# Tuning a nanobody against a four helix bundle protein

The target is a four helix bundle protein from Chitinophagaceae.

Target sequence: MVQQIRRAALSVKLNLAEGASRKSSIERSRYLEIARGSVIEIDAALETAVDLHYLNAGELNNTGILLNRCFAMLSKMIDSK

Starting nanobody, numbered sequentially along the chain: QVQLVETGGGLVQTGGSLRLSCKASGRTFSDYSMGWFRQAPGKERDFVAKIKWDGSRTTYADSVKGRFTISRDNASNMVYLLMNNLKPEDTAVYYCAAGKPLFIGLYTPENYEYWGQGTQVTVSS

Predicted complex (target, then binder):
């Protein structure tokens, strides 16, 4: 469970890097939107893991901070055109 | 910018009930997941409850599960905390807070962007 969530978080970073390497703003926005959607999916998966008692809430404080930062940064990049 | 104002605090006997209200003003209240925190004198703000921006999921601290209910009304820009079976250890200043649409990252005060002024709840023994 935890390893699969970590791999999903890495997938967010890889889509962000792919988008950042694109010259076309349309292509960049597509990759950035995929990355932001993946952040939301990771958030939901972690919430489910807490509900199922695979994790406790205290174990996710740092992960939560990172998810919030990723979402905010991606939203800014998507809106900036 | 989002402005939050809490009401409904007061003095109540052990076993009693209170309903706290949080009125949000500013743009796009429905974009924010909301939380309630509490702070006893000399202590840090502790997580109480949170509710997802669309109302689809709620989470509670273990110490309040089964006694407290968080809800939201996006049409009126309100968040509520219904507190039943109150105990003296529930005595604190209660704060309403607004965070981004993410949910899991909203357990600690650092992950919330906007805060109300707080409302005092005092539970007498």

Every structure and every change in binding described here comes from computation, not measurement.

## 1. L102P, G105S and T108R

The first mutant combines L102P, G105S and T108R, and the predicted call is weaker binding than its parent, the starting design. All three sit in CDR3, the nanobody's third binding loop. Neither design can be placed reliably on the target, so contacts cannot explain the loss. The parent, always the best design so far, stays the same.

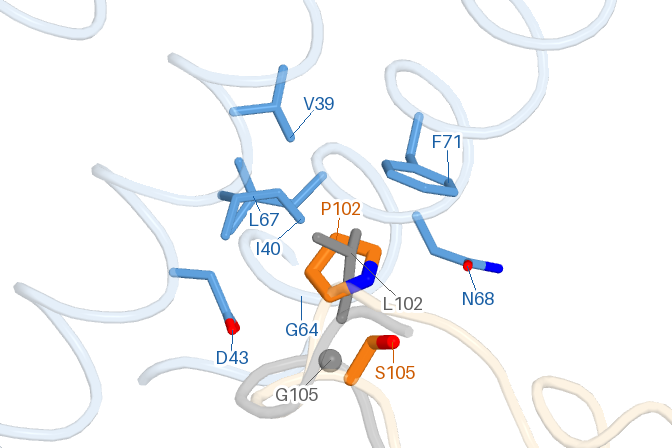
L102P and G105S, with old side chains in gray, new ones in orange, and target residues including Ile40, Asp43 and Asn68 in blue. Here and below, any dashes link polar atoms that lie close in one sampled model; the description keeps to bonds found in a majority of the models.

## 2. K52L, I104G and N111F

If K52L, I104G and N111F go ahead, the mutant is expected to roughly match the parent as a binder. It removes a charge from the CDR2 loop, while CDR3 loses one hydrophobic side chain and gains another. Its position on the target remains uncertain, and the mutations are set aside.

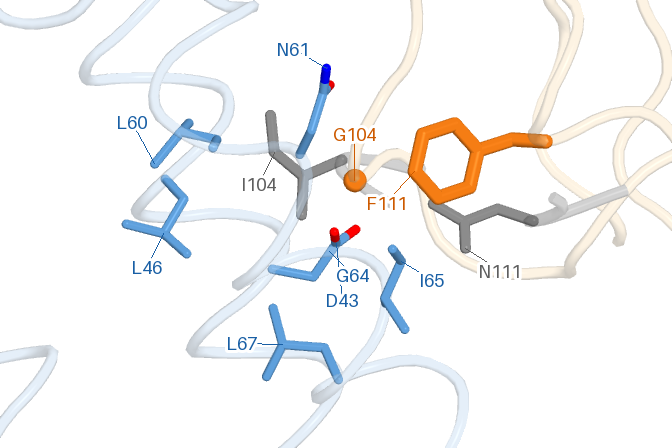
I104G and N111F near target residues Leu46, Leu60, Asn61 and Ile65.

## 3. R57Y, I104Y and G105T

With R57Y, I104Y and G105T, predicted engagement of the target is essentially unchanged. Placing a tyrosine in each of CDR2 and CDR3 and replacing a flexible glycine yields no convincing binding mode. Nothing is carried forward.

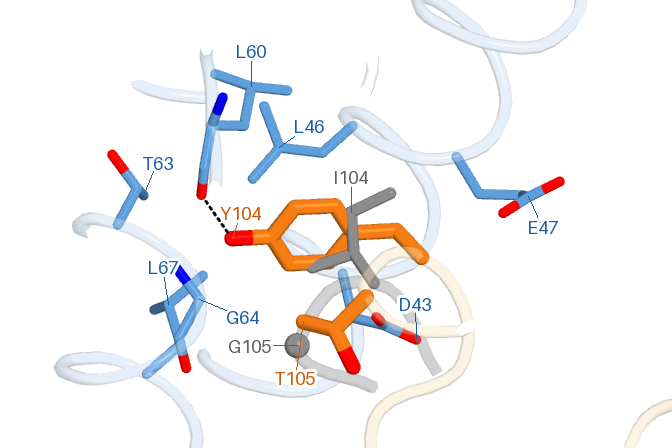
I104Y and G105T near target residues Asp43, Leu46, Leu60 and Gly64.

## 4. N111S

The N111S mutant brings no real gain or loss in predicted binding. One small polar side chain replaces another late in CDR3, the complex is still unresolved, and the parent keeps Asn111.

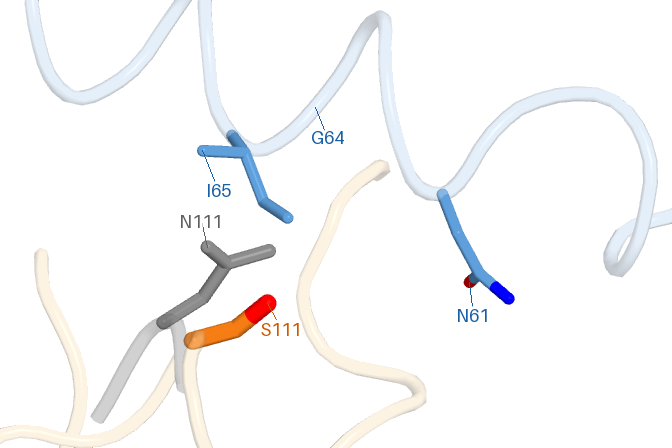
N111S beside target residues Asn61, Gly64 and Ile65.

## 5. L102Y, F103W and G105E

As a variant of the parent, the L102Y, F103W and G105E mutant is predicted to be a weaker binder. It adds aromatic bulk and a negative charge to CDR3. Either could be unwelcome, but there are no dependable contacts to judge by, and all three mutations are dropped.

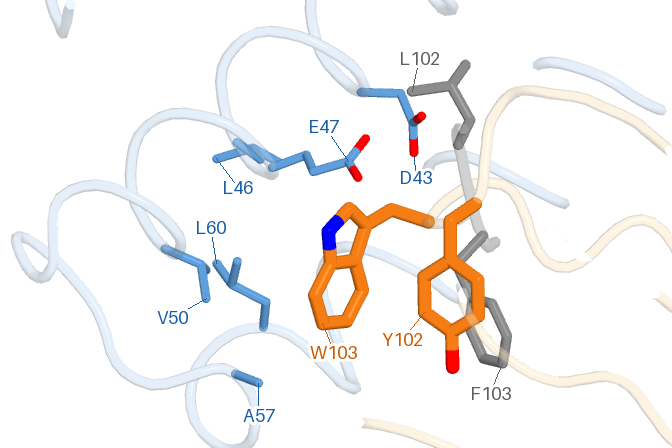
L102Y and F103W near target residues Asp43, Leu46, Glu47 and Val50, with the old binder laid onto the new pose.

## 6. F103Q

For F103Q, the computed call is binding about level with the parent. Trading this CDR3 aromatic ring for a polar amide leaves the nanobody's placement as doubtful as before, so the starting design remains the parent.

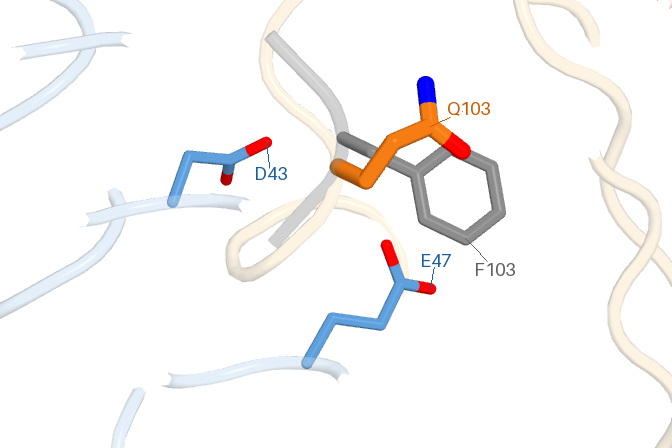
F103Q beside target residues Asp43 and Glu47.

## 7. T108I

If T108I is made, the modelled result binds about as well as the parent. Isoleucine keeps threonine's branched shape without the hydroxyl, but no clear interface emerges and this CDR3 mutation is not kept.

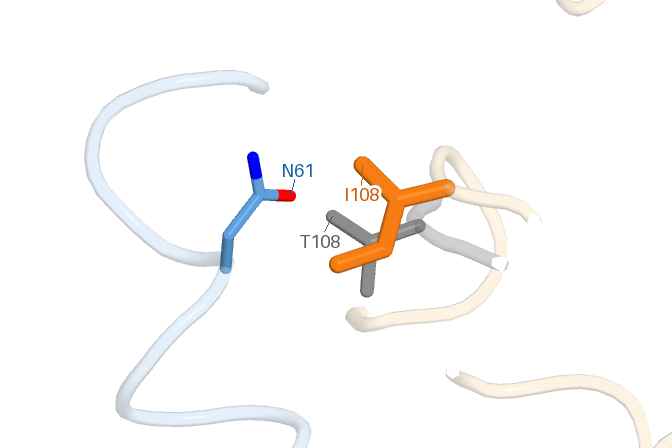
T108I beside target residue Asn61.

## 8. K100P

With K100P, predicted engagement of the target strengthens. For the first time the nanobody takes up a credible position, with its Pro100 resting against target Phe71. Further along CDR3, the backbones of Phe103 and Ile104 hydrogen-bond to target Asp43, and that of Gly105 to target Asn68.

Proline restricts the backbone, so it may hold the loop in a shape that presents these groups. Its nonpolar ring may also suit this surface better than a charged lysine. This mutant becomes the parent.

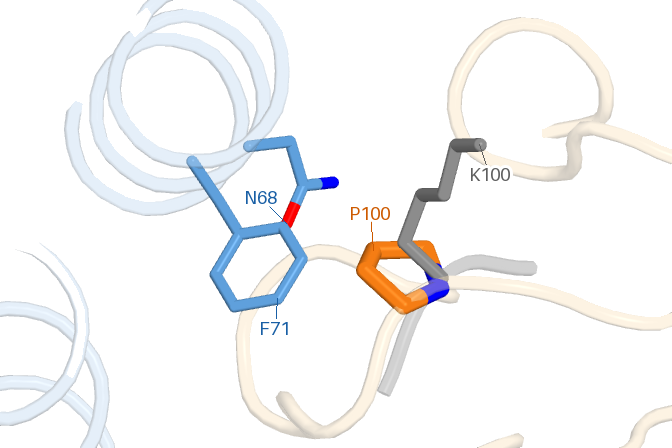
K100P beside target residues Asn68 and Phe71.

## 9. F103Q, I104L and G105M

The F103Q, I104L and G105M mutant is one to drop, as it is predicted to bind worse. In the parent, Phe103 lies against target Glu47, and Ile104 fills a largely hydrophobic patch that includes target Leu46, Leu60, Gly64 and Leu67. The mutant no longer docks convincingly, and this comparison cannot say which mutation is responsible.

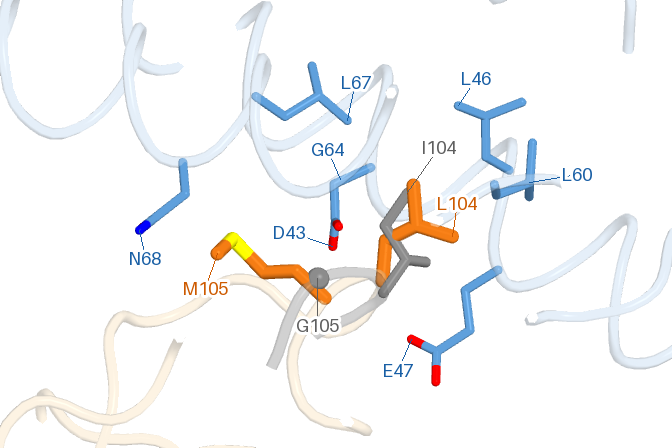
I104L and G105M near target residues Asp43, Leu46, Leu60 and Asn68.

## 10. G105M

As a variant of the parent, G105M alone is a weaker binder in the prediction. The arrangement in which Gly105 offers its backbone to target Asn68 gives way to an uncertain one, perhaps because a long side chain crowds this close approach. Methionine could therefore account for the previous loss by itself, and it is discarded.

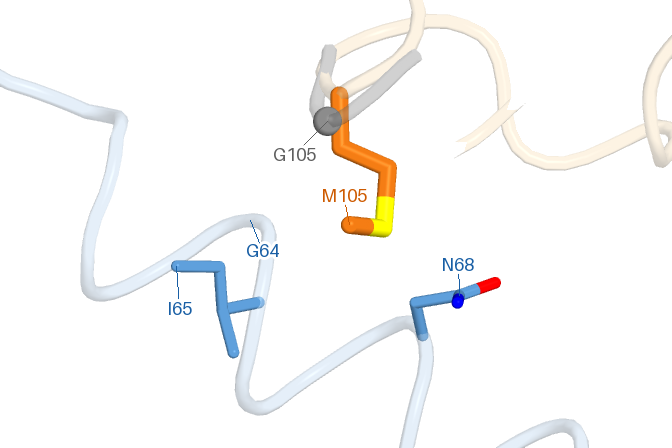
G105M beside target residues Gly64, Ile65 and Asn68.

## 11. G105Q

For G105Q, the predicted call is weakened binding relative to the parent. Gln105 reaches target Gly64 and Ile65, but the backbone hydrogen bond to target Asn68 disappears, and the nanobody's Asn111 also loses touch with that residue. Glutamine is polar and methionine is not, which points to their shared length as the likelier problem. The parent stands.

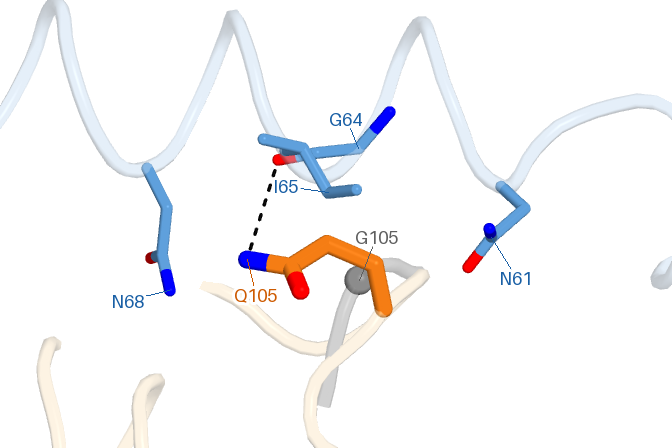
G105Q beside target residues Asn61, Gly64, Ile65 and Asn68.

## 12. K52R, I104L and G105T

If K52R, I104L and G105T go ahead, the parent is predicted to be outperformed. Leu104 keeps the backbone bond to target Asp43 and stays against Leu46 and Leu60, now touching Thr63 instead of Leu67. Thr105 gives up glycine's bond to target Asn68 and settles against Gly64 and Ile65.

In CDR2, Lys52 forms a salt bridge with target Glu47, whereas Arg52 only grazes target Ile40, and the nanobody's Lys50 takes over the bridge. Its Arg57 trades a salt bridge with target Asp51 for a hydrogen bond to Thr48, while Pro100 and Leu102 part from target Phe71 and Val39 respectively. No single mutation can take the credit for this rearrangement, and all three enter the new parent.

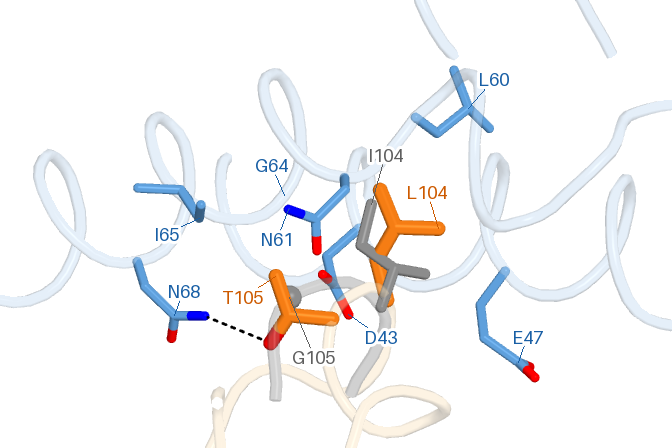
I104L and G105T near target residues Asp43, Leu60, Gly64 and Ile65.

## 13. F103Q

With F103Q on this parent, modelled engagement of the target intensifies. Like phenylalanine, Gln103 bonds through its backbone to target Asp43 and leans on Glu47. The nanobody's Tyr107 gains a hydrogen bond to the backbone of Glu47, while its Lys50 and Leu104 stop packing against that residue.

A neutral amide plausibly suits these acidic neighbours better than a hydrophobic ring. The same mutation makes little difference in mutant 6, suggesting that it helps only once the loop is suitably seated. Gln103 is carried forward.

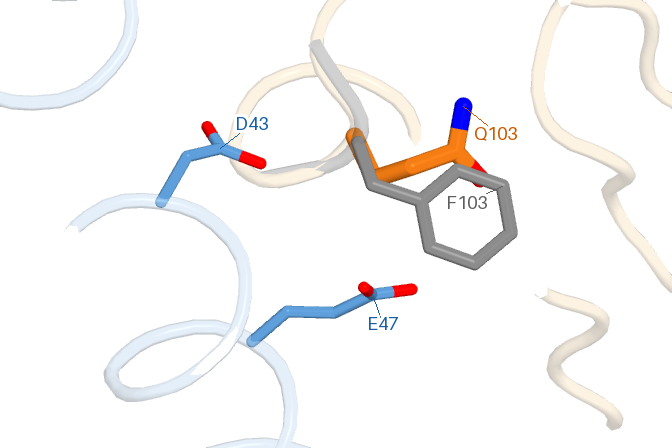
F103Q with target residues Asp43 and Glu47.

## 14. R52W, P100A and L102W

The R52W, P100A and L102W mutant is dropped, with far worse predicted binding. Arg52 has little contact to lose, but Pro100 sits against target Asn68, and Leu102 nestles among target Ile40, Asp43, Leu67, Asn68 and Phe71. After the mutations, no trustworthy complex remains. Tryptophan may overfill leucine's site and alanine may loosen the loop, though the effects cannot be separated.

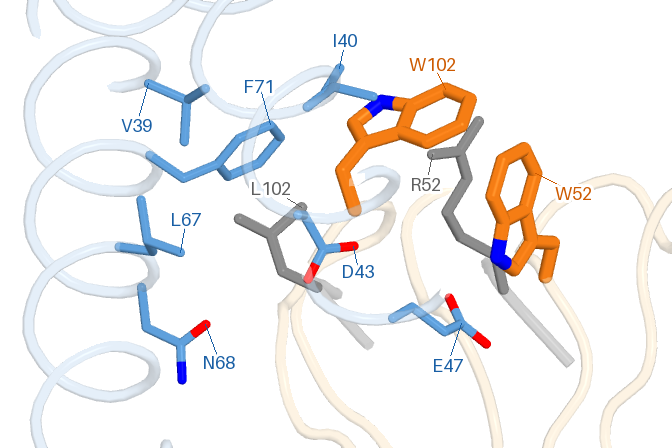
L102W and R52W near target residues Ile40, Asp43, Glu47, Leu67 and Phe71.

## 15. Q103R

As a variant of the parent, Q103R is computed to be a far weaker binder. Locally it looks attractive, since Arg103 keeps glutamine's contacts and adds a salt bridge to target Glu47. Elsewhere, however, target Asp51 loses both its contact with the nanobody's Thr59 and its salt bridge to framework residue Lys65.

Glu47 already pairs with the nanobody's Lys50 and Arg57, so accommodating another long, positive side chain may shift the binder for little return. Gln103 stays.

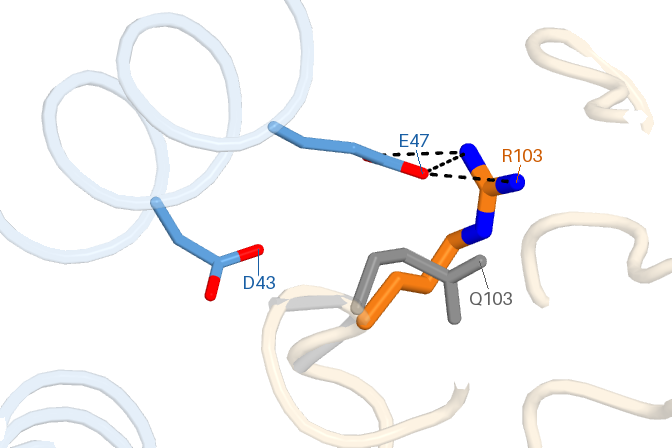
Q103R beside target residues Asp43 and Glu47.

## 16. T105N

For T105N, the predicted call is essentially unchanged binding. Asn105 keeps threonine's contacts with target Gly64 and Ile65 and adds a hydrogen bond to Asn68. The nanobody's Leu104 picks up target Glu47 and Thr63, but Gln103 loses its packing on Glu47 and Tyr107 its hydrogen bond there. The gains and losses appear to cancel, and the parent retains Thr105.

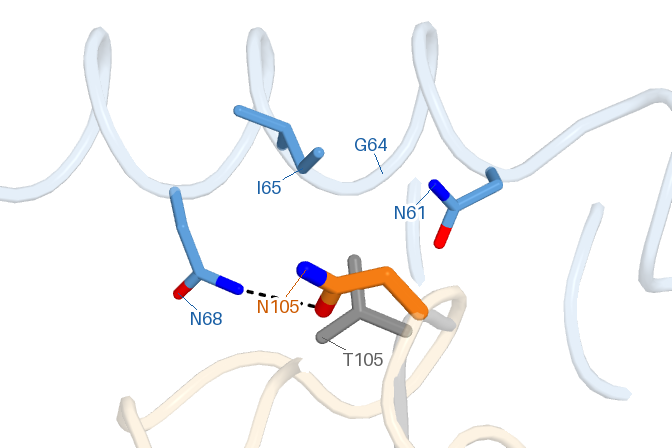
T105N beside target residues Asn61, Gly64, Ile65 and Asn68.

## 17. P100K, Q103F and L104I

If P100K, Q103F and L104I go ahead, the parent is expected to remain the better binder by far. These mutations restore starting residues at CDR3 positions that touch target Asn68, Asp43, Glu47 and the Leu46 patch, and the binding mode becomes uncertain again. The loss fits the individual benefits of Pro100 and Gln103 seen earlier, but it does not rank leucine against isoleucine at 104.

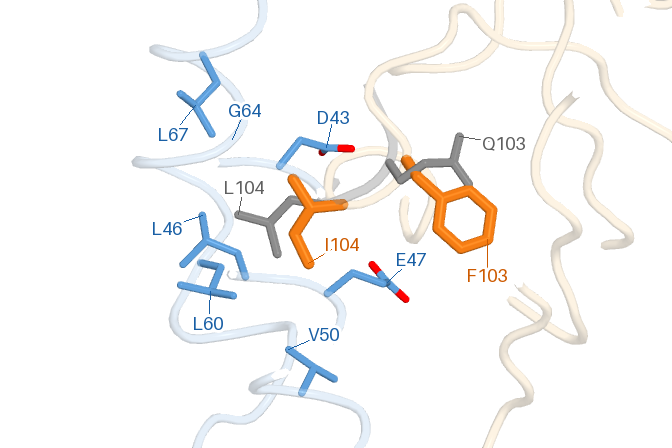
L104I and Q103F near target residues Asp43, Leu46, Glu47 and Leu60.

## 18. Y107M

With Y107M, predicted engagement of the target falls sharply. The parent's Tyr107 covers target Glu47, Val50 and Ala57 and hydrogen-bonds to the Glu47 backbone, whereas Met107 finds no lasting partner. The nanobody's Thr59 and Lys65 also let go of target Asp51, and new contacts from Leu104 to target Thr63 and Thr105 to target Asn61 do not compensate.

This CDR3 site seems to reward a broad ring tipped with a hydrogen-bond donor, and methionine offers neither. Tyr107 stays.

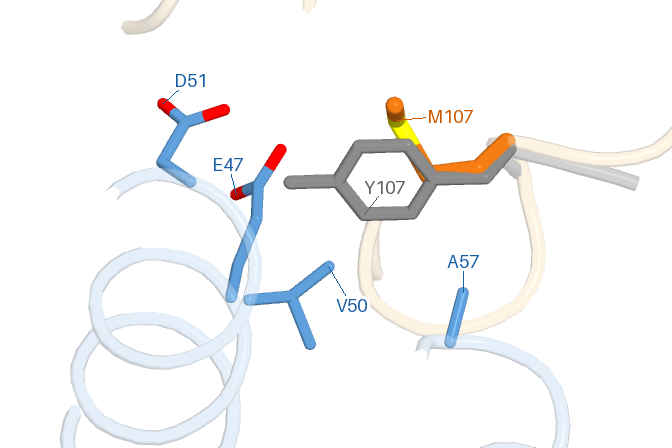
Y107M beside target residues Glu47, Val50, Asp51 and Ala57.

## 19. R52Y, R57M and L104F

The R52Y, R57M and L104F mutant is one to drop, predicted to bind far worse. Tyr52 gains a hydrogen bond to target Asp43, and Phe104 spreads further across the target than leucine does. Yet Met57, though still against target Ala44 and Glu47, lacks arginine's salt bridge to Glu47 and hydrogen bond to Thr48. The nanobody's Gln103 and Thr105 also lose their packing.

The missing charge may be costly, or the phenyl ring may push its loop neighbours away. This combination cannot distinguish the two.

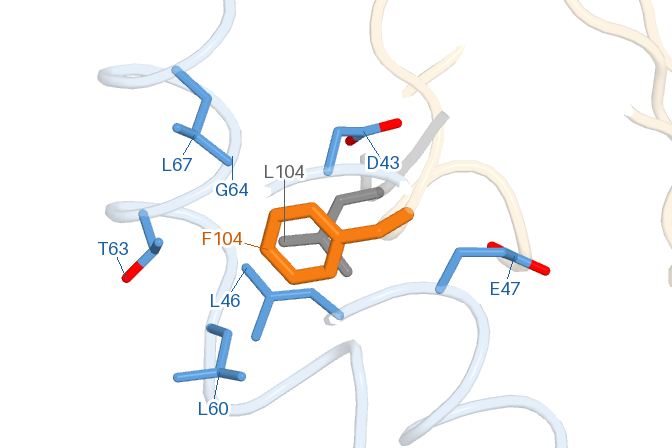
L104F among target residues Asp43, Leu46, Leu60, Thr63 and Leu67.

## What the target wants from a binder

The best design is mutant 13, which carries K52R, K100P, F103Q, I104L and G105T. It is predicted to bind far better than the start, although confidence in its interface is only moderate.

Final sequence: QVQLVETGGGLVQTGGSLRLSCKASGRTFSDYSMGWFRQAPGKERDFVAKIRWDGSRTTYADSVKGRFTISRDNASNMVYLLMNNLKPEDTAVYYCAAGPPLQLTLYTPENYEYWGQGTQVTVSS

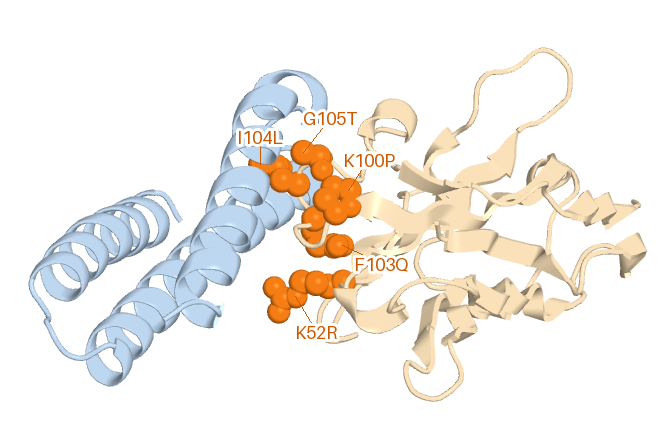
The whole final complex, with the target in pale blue, the binder in pale orange, and side chains that differ from the start as orange spheres.

The predictions favor a CDR3 that hydrogen-bonds through its backbone to target Asp43 and Asn68 while its side chains cover the nearby hydrophobic patches. Proline at 100 probably sets the loop's shape. Leu102 sits by target Ile40, Leu67 and Phe71, Leu104 by target Leu46 and Leu60, and Tyr107 by target Val50 and Ala57. Position 103 does best with neutral, polar glutamine, and 105 accepts a compact threonine or asparagine.

Outside CDR3, the favored design meets the target's acidic residues with positive and polar side chains. Lys50, Arg57 and Thr59 engage target Glu47, while Thr59 and Lys65 hold target Asp51.

The predictions argue against long side chains at 105, arginine at 103, methionine at 107 and a return to lysine at 100. Aromatic bulk at 102 or 104 and removal of Arg57 also look risky once the interface has formed, though that evidence comes only from combined mutations. An added salt bridge or hydrogen bond does not guarantee better predicted binding when established contacts are lost along the way.